# Fitting a helical minibinder to a SnoaL-like protein

The starting design is a 90-residue minibinder of three helices, and it has no confidently predicted placement on its target, a SnoaL-like protein from Paenibacillus. All structures and changes in binding described here are computed predictions, not experimental observations.

Target sequence: MNQAIIEKHMYSVWSETDREKRRATIDEVYAENCLIYDPLFQEPFQGHSRLMDLIDNVQNQFPESVFRIESYDFHHHAVRLHWSYGKSEESPLVTGEDFMLFEGDKIQTMYIYIDQLS

Starting design: SLRPYEARALRLRREFRREFEEFTEEFGDEVKDAEDEDGKTYRFIRRQLRIYEEYVEEGDYEALWMSSWLLIALINAIRRLLERMEANRQ

Each trial mutates the template, meaning the best design so far, and is ranked against it. Mutations are always in the binder, and target residues are identified as such.

## The middle of helix 3 and its surroundings

Q: Trial 1 changes Trp69 to Phe in helix 3, where the tryptophan has no reliable contacts to describe. What does a smaller ring do?

A: The variant ranks far better and becomes the template. It takes a defined position, with Phe69 among target Val58, Phe67, Trp83, Tyr85 and Val94. This hydrophobic pocket, built mostly from strands, probably accommodates a phenyl ring more easily than a bulky indole.

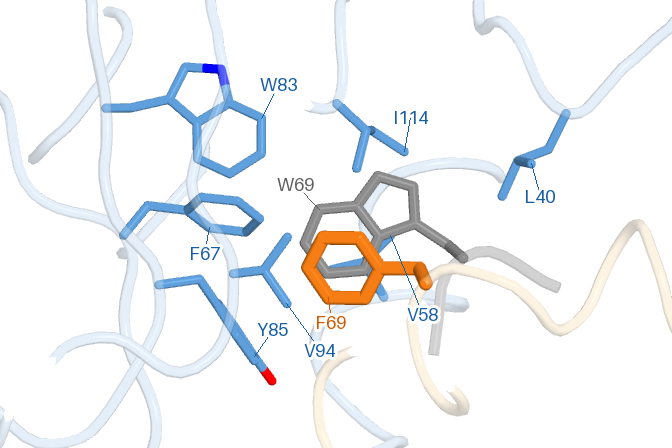
Trp69 to Phe, with the old side chain gray, the new one orange, and target residues including Phe67, Trp83 and Tyr85 blue. Here and below, any dashes link polar atoms that lie close in one sampled model; the description keeps to bonds found in a majority of the models.

Q: Trial 2 changes Phe69 to Leu. How does an aliphatic side chain compare in that same pocket?

A: It ranks worse, so Phe69 stays. Leucine reaches the same target residues but may fill the space less fully than a flat ring. Binder Ala77 also loses touch with target Phe62.

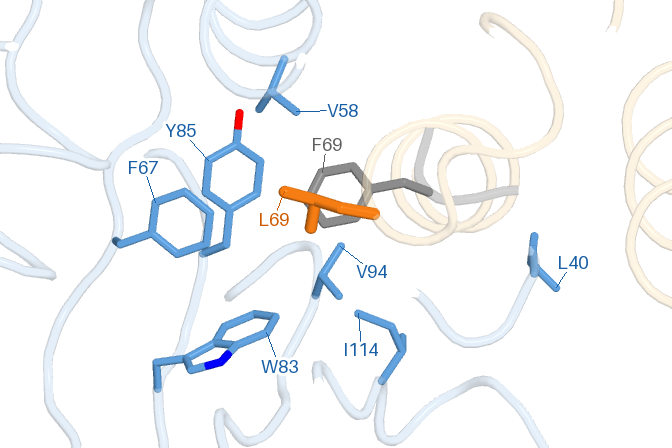
Phe69 to Leu among target Val58, Phe67, Trp83, Tyr85 and Val94.

Q: Trial 3 pairs Thr41 to Leu in helix 2 with Met66 to Asp in helix 3. Thr41 has no steady partner, and Met66 only grazes target Leu40 and Phe41. What follows?

A: The pair ranks better, and both are carried forward. The binder shifts: Leu41 meets target Phe62, the Asp66 backbone hydrogen-bonds to target Asn57, and Phe69 trades target Trp83 for Leu40. Covering Phe62 plausibly helps, but neither mutation can be credited alone.

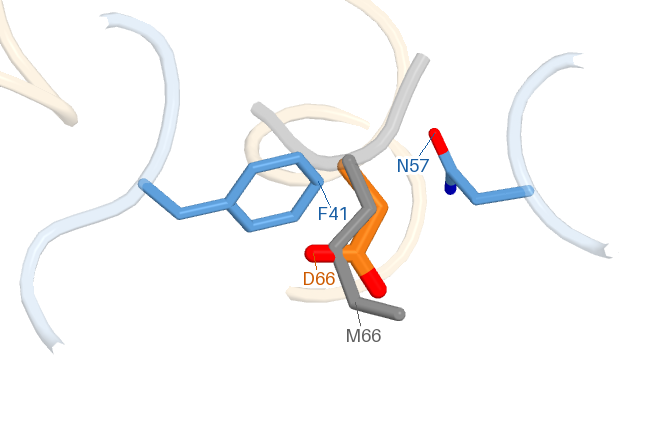
Met66 to Asp near target Phe41 and Asn57, with the old binder overlaid on the new pose.

## The loops around the pocket

Q: Trial 4 changes Arg80 to Gln, late in helix 3. The arginine hydrogen-bonds to target Ser91 and the backbone of target Pro92. How does an amide fare?

A: This ranks better, and Gln80 joins the template. It rests against target Ser91 and hydrogen-bonds to the backbone of both loop residues. The shorter, neutral side chain seems well matched to this stretch of main chain.

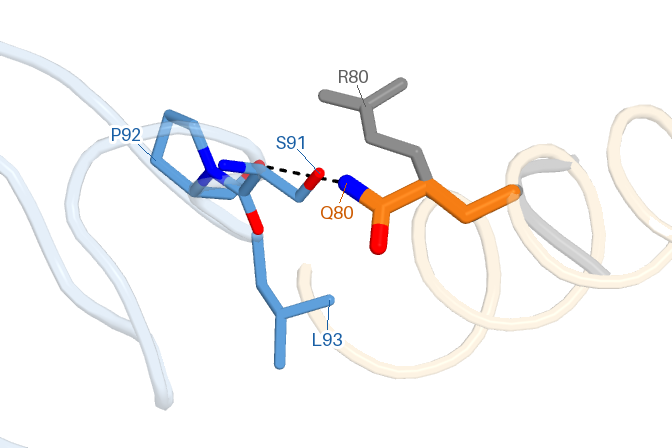
Arg80 to Gln beside target Ser91, Pro92 and Leu93.

Q: Trial 5 combines Tyr5 to Trp and Arg8 to Ser in helix 1 with Gln80 to Tyr. Tyr5 lies along target Pro39 through Gln42, Arg8 bonds to the target's Pro39 backbone and touches its Leu117, and Gln80 holds the target's Ser91 loop. What is the effect?

A: The design ranks far worse. Trp5 keeps only target Gln42, and Ser8 has no steady contact. Tyr80 spreads over target Ser91 through Leu93 but lacks the Ser91 backbone bond. Losses at both loops may add up.

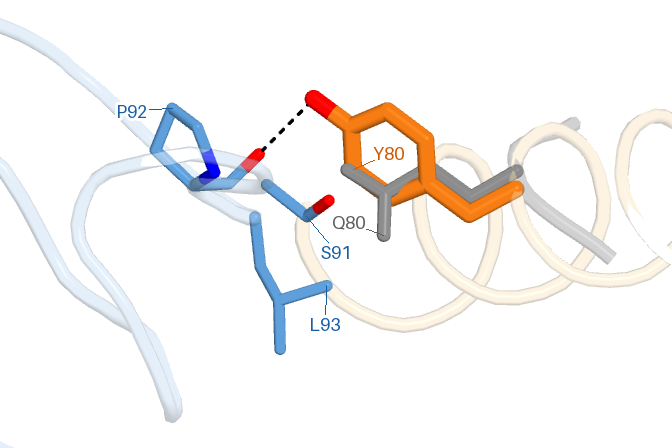
Gln80 to Tyr beside target Ser91, Pro92 and Leu93.

Q: Trial 6 makes Tyr5 to Glu and, in helix 3, Ile72 to Val. Tyr5 covers the target's Pro39 loop, while Ile72 touches target Val94, Gln116 and Leu117. Where does this land?

A: It ranks worse. Glu5 merely brushes target Leu40 and Gln42, and Val72 no longer reaches target Leu117. Either change could cost nonpolar contact, one by bringing charge to a largely hydrophobic loop and the other by removing a carbon.

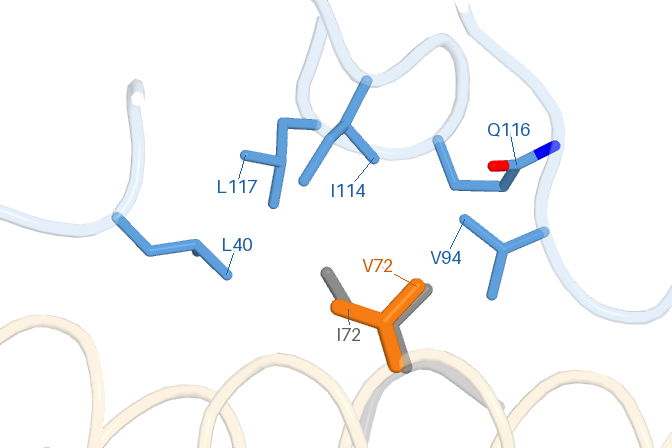
Ile72 to Val near target Val94, Gln116 and Leu117.

Q: Trial 7 flanks Phe69 with Ser68 to Tyr and Leu70 to Asn. The old residues touch target Leu40 and Gln61, respectively. What happens?

A: The result ranks worse. Both positions keep their partners, but Asp66 loses its hydrogen bond to target Asn57 while still touching it, and Phe69 swaps target Leu40 for Trp83. This suggests a less favorable seating of helix 3.

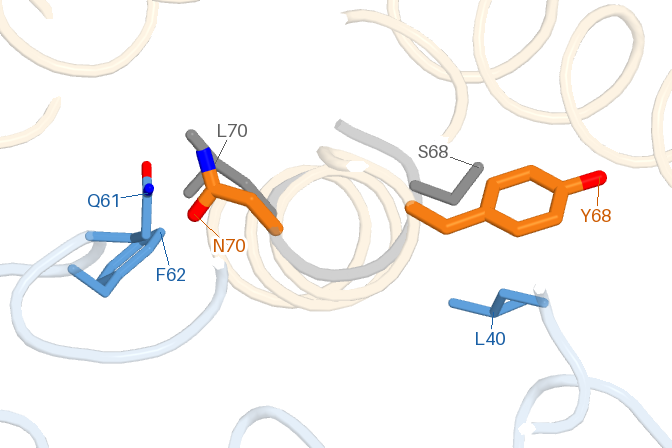
Ser68 to Tyr and Leu70 to Asn near target Leu40, Gln61 and Phe62.

## The pocket and its rim

Q: Trial 8 changes Phe69 to Val. The ring now contacts target Leu40, Val58, Phe67, Tyr85 and Val94. How does a compact, branched residue do?

A: Valine ranks far worse. It gains target Trp83 but loses target Leu40 and Val94, and binder contacts with target Asn57, Pro63 and Ser91 loosen, despite new ones from helix 1. It probably underfills the pocket, unsettling the wider interface.

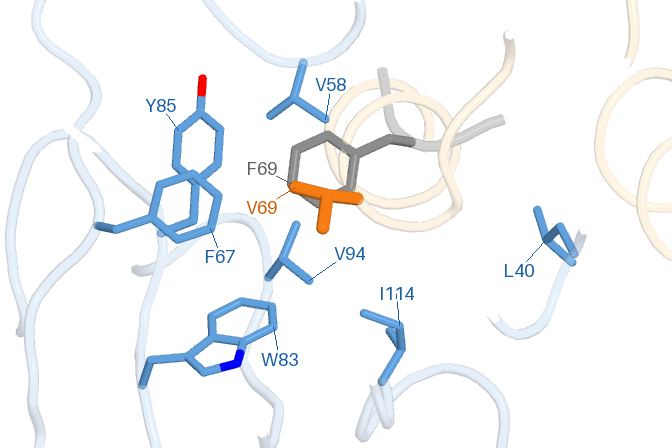
Phe69 to Val among target Leu40, Val58, Phe67, Trp83, Tyr85 and Val94.

Q: Trial 9 joins Phe44 to Tyr in helix 2 with Gln80 to Lys. Phe44 leans on target Phe62 and Pro63, and Gln80 bonds to the target backbone at Ser91 and Pro92. How do they rank?

A: Together they rank worse. Tyr44 adds a hydrogen bond to the backbone of target Gln61, but Lys80 drops the one to target Ser91, and binder Ala73 leaves target Phe62. Unlike glutamine, a lysine side chain can only donate hydrogen bonds, which may contribute.

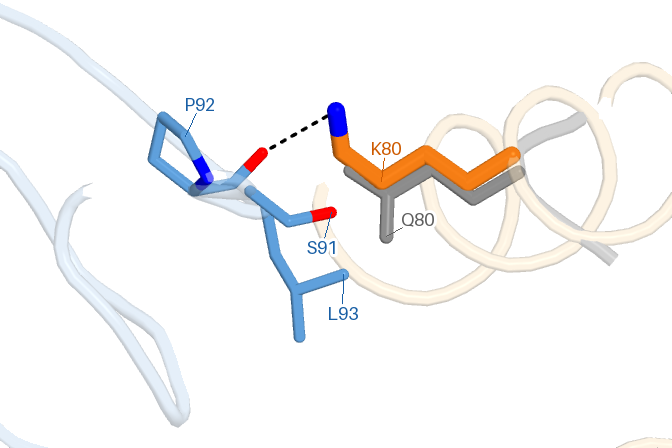
Gln80 to Lys beside target Ser91, Pro92 and Leu93.

Q: Trial 10 makes Phe69 to Val, Ala77 to Leu and Gln80 to Met. These helix 3 residues touch the target's pocket, Phe62 and Ser91 loop, respectively. What comes of redistributing the bulk?

A: This version ranks far worse. Leu77 contacts target Leu93 as well as Phe62, but Val69 misses target Leu40 and Val58, and Met80 makes no hydrogen bonds to the loop. Given trial 8, valine could account for much of the drop.

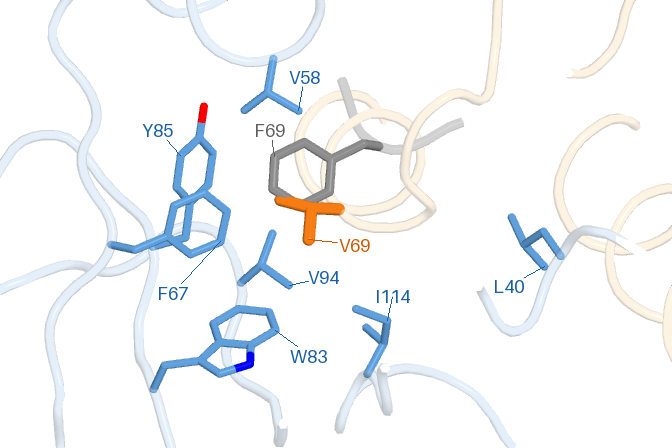
Phe69 to Val with target Leu40, Val58, Phe67, Tyr85 and Val94.

Q: Trial 11 makes Tyr5 to Phe and Arg8 to Gln, where helix 1 meets the target's Pro39 loop and Leu117. What is the outcome?

A: The ranking is about the same, and the template stays. Phe5 keeps the loop contacts, while Gln8 preserves both the bond to the target's Pro39 backbone and the contact with its Leu117. The tyrosine hydroxyl and arginine charge appear dispensable.

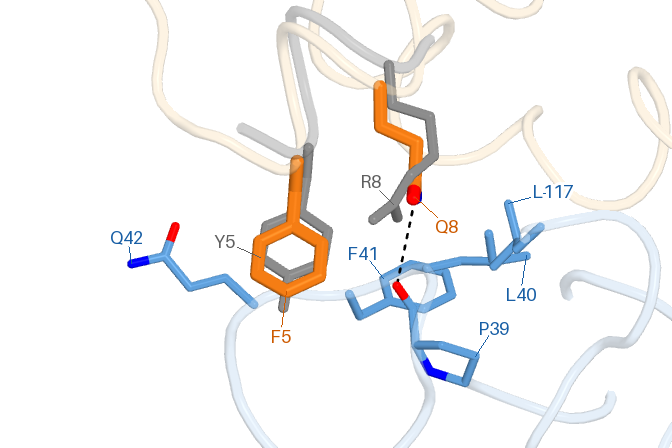
Tyr5 to Phe and Arg8 to Gln beside target Pro39 through Gln42 and Leu117.

Q: Trial 12 combines Phe69 to Val, Ile72 to Gly and Ala73 to Trp. Phe69 occupies the pocket, Ile72 meets target Val94, Gln116 and Leu117, and Ala73 faces target Phe62 and Leu93. How does this arrangement do?

A: It ranks far worse and can no longer be placed reliably on the target. There are no contacts to interpret, but lost hydrophobic bulk, a helix loosened by glycine and crowding by tryptophan are all plausible causes.

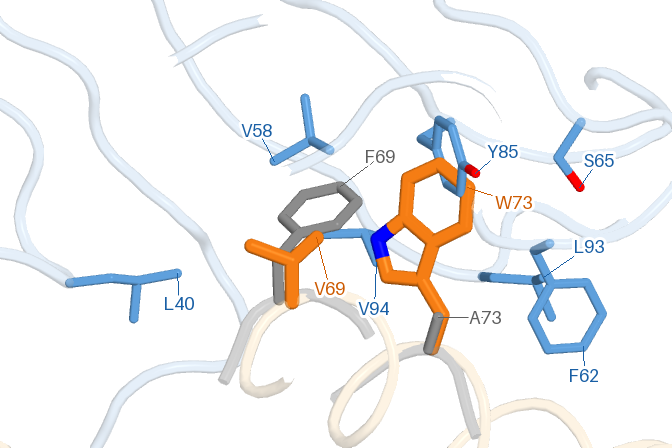
Phe69 to Val and Ala73 to Trp overlaid on the template's pose, near target Phe62, Tyr85, Leu93 and Val94.

## Around target Phe62 and Phe41

Q: Trial 13 changes Phe44 to Arg, replacing the ring that lies against target Phe62 and Pro63. What does a long, charged side chain bring?

A: Arginine ranks worse. It keeps target Pro63 and bonds to the backbone of target Gln61, but both it and binder Leu41 lose target Phe62. Hydrophobic cover seems to matter more here than an added hydrogen bond.

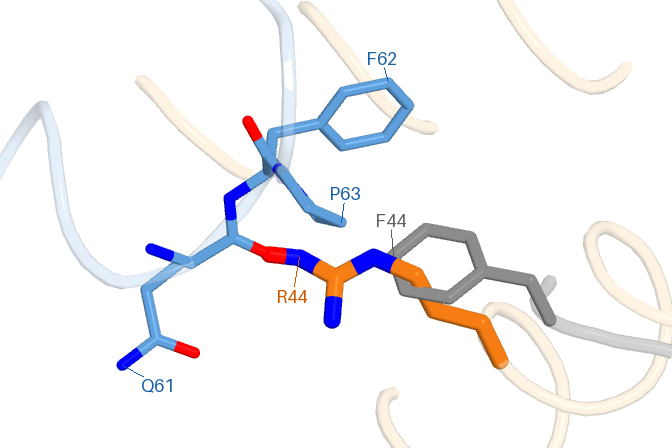
Phe44 to Arg beside target Gln61, Phe62 and Pro63.

Q: Trial 14 makes Tyr5 to Phe, Arg17 to Lys in helix 1 and Glu86 to Arg in helix 3. Only Tyr5 steadily touches the target, along its Pro39 loop. How does the set compare?

A: It ranks about level and is not kept. Phe5 contacts only target Gln42 this time, Lys17 and Arg86 have no steady partners, and binder Glu37 gains a salt bridge with target Lys87. The contacts do not clearly explain the unchanged ranking.

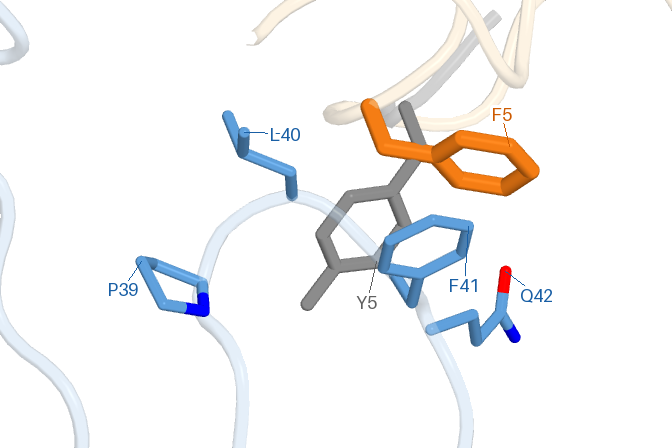
Tyr5 to Phe beside target Pro39, Leu40, Phe41 and Gln42.

Q: Trial 15 brings together Glu37 to Gln in helix 2, Leu70 to Met and Ala77 to Gly. Glu37 skims target Lys87, Leu70 touches target Gln61, and Ala77 meets target Phe62. What results?

A: The combination ranks far worse. Gln37 hydrogen-bonds to target Lys87, Met70 switches to target Phe62, and Gly77 leaves that ring and scarcely reaches target Leu93. Glycine may cost both contact and helix stability, though its share is not isolated.

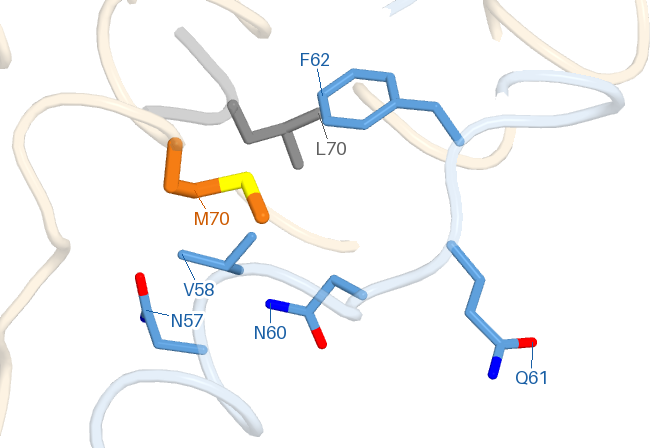
Leu70 to Met near target Asn57, Val58, Gln61 and Phe62.

Q: Trial 16 changes a residue in each helix: Arg13 to Tyr, Tyr52 to Ile and Trp65 to Val. None of the old residues steadily contacts the target. What effect does this have?

A: The variant ranks better and becomes the template. Val65 settles against target Phe41 and binder Arg8 gains target Leu40, while Tyr13 and Ile52 remain off the interface. Valine may fit beside this loop more readily, but the other mutations could contribute through the binder's fold.

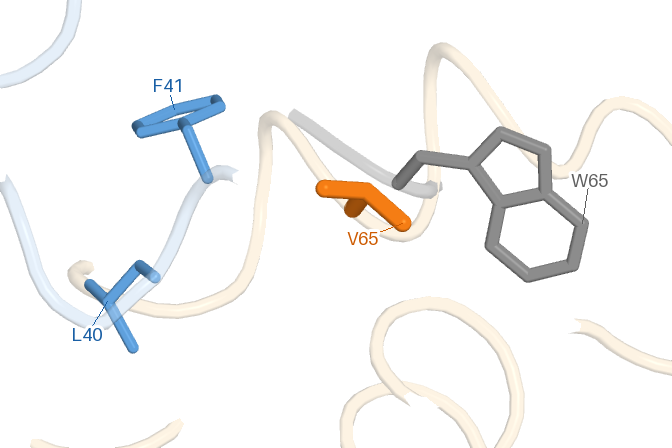
Trp65 to Val beside target Leu40 and Phe41.

Q: Trial 17 makes Ile72 to His and Ala73 to Asp. Ile72 lies against target Val94, Gln116 and Leu117, and Ala73 against target Phe62 and Leu93. How do polar residues fare here?

A: They rank far worse, leaving the binder without a dependable placement. Burying polar groups, especially a carboxylate, against this mostly hydrophobic surface is probably costly.

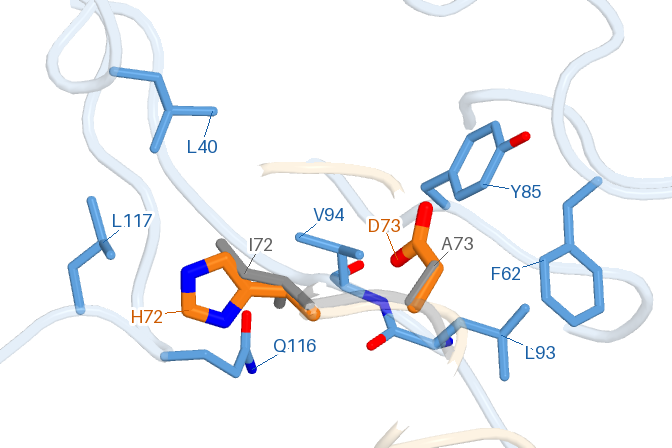
Ile72 to His and Ala73 to Asp overlaid on the template's pose, near target Phe62, Leu93, Val94 and Leu117.

## The whole interface

The best design comes from trial 16. It ranks far better than the start and has a confidently predicted interface. It carries Arg13 to Tyr, Thr41 to Leu, Tyr52 to Ile, Trp65 to Val, Met66 to Asp, Trp69 to Phe and Arg80 to Gln.

Final design: SLRPYEARALRLYREFRREFEEFTEEFGDEVKDAEDEDGKLYRFIRRQLRIIEEYVEEGDYEALVDSSFLLIALINAIRQLLERMEANRQ

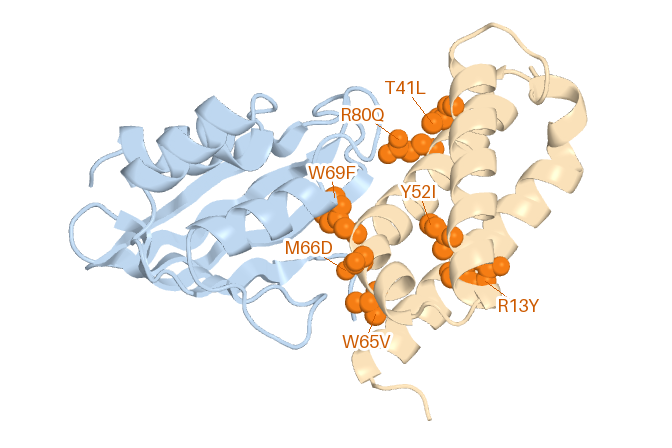
The final complex, with the target pale blue, the binder pale orange and side chains that differ from the start as orange spheres.

The predictions favor a helix that puts phenylalanine at binder position 69 into the target's hydrophobic pocket. Leucine ranks worse there, and valine and tryptophan far worse. Around it they favor a nonpolar face: Ile72 against target Val94 and Leu117, Val65 against target Phe41, and Leu41, Phe44, Ala73, Leu74 and Ala77 around target Phe62. Much of this face was varied only in combinations, and Leu74 not at all.

At the rim, the favored polar residues bond to the target's backbone: Gln80 to its Ser91 and Pro92, the unvaried Asn76 to its Leu93, and arginine or glutamine at position 8 to its Pro39. Tyrosine or phenylalanine suits position 5. The predictions argue against underfilling the pocket, putting glycine or charge into the nonpolar face, and giving up cover of target Phe62 for an extra hydrogen bond.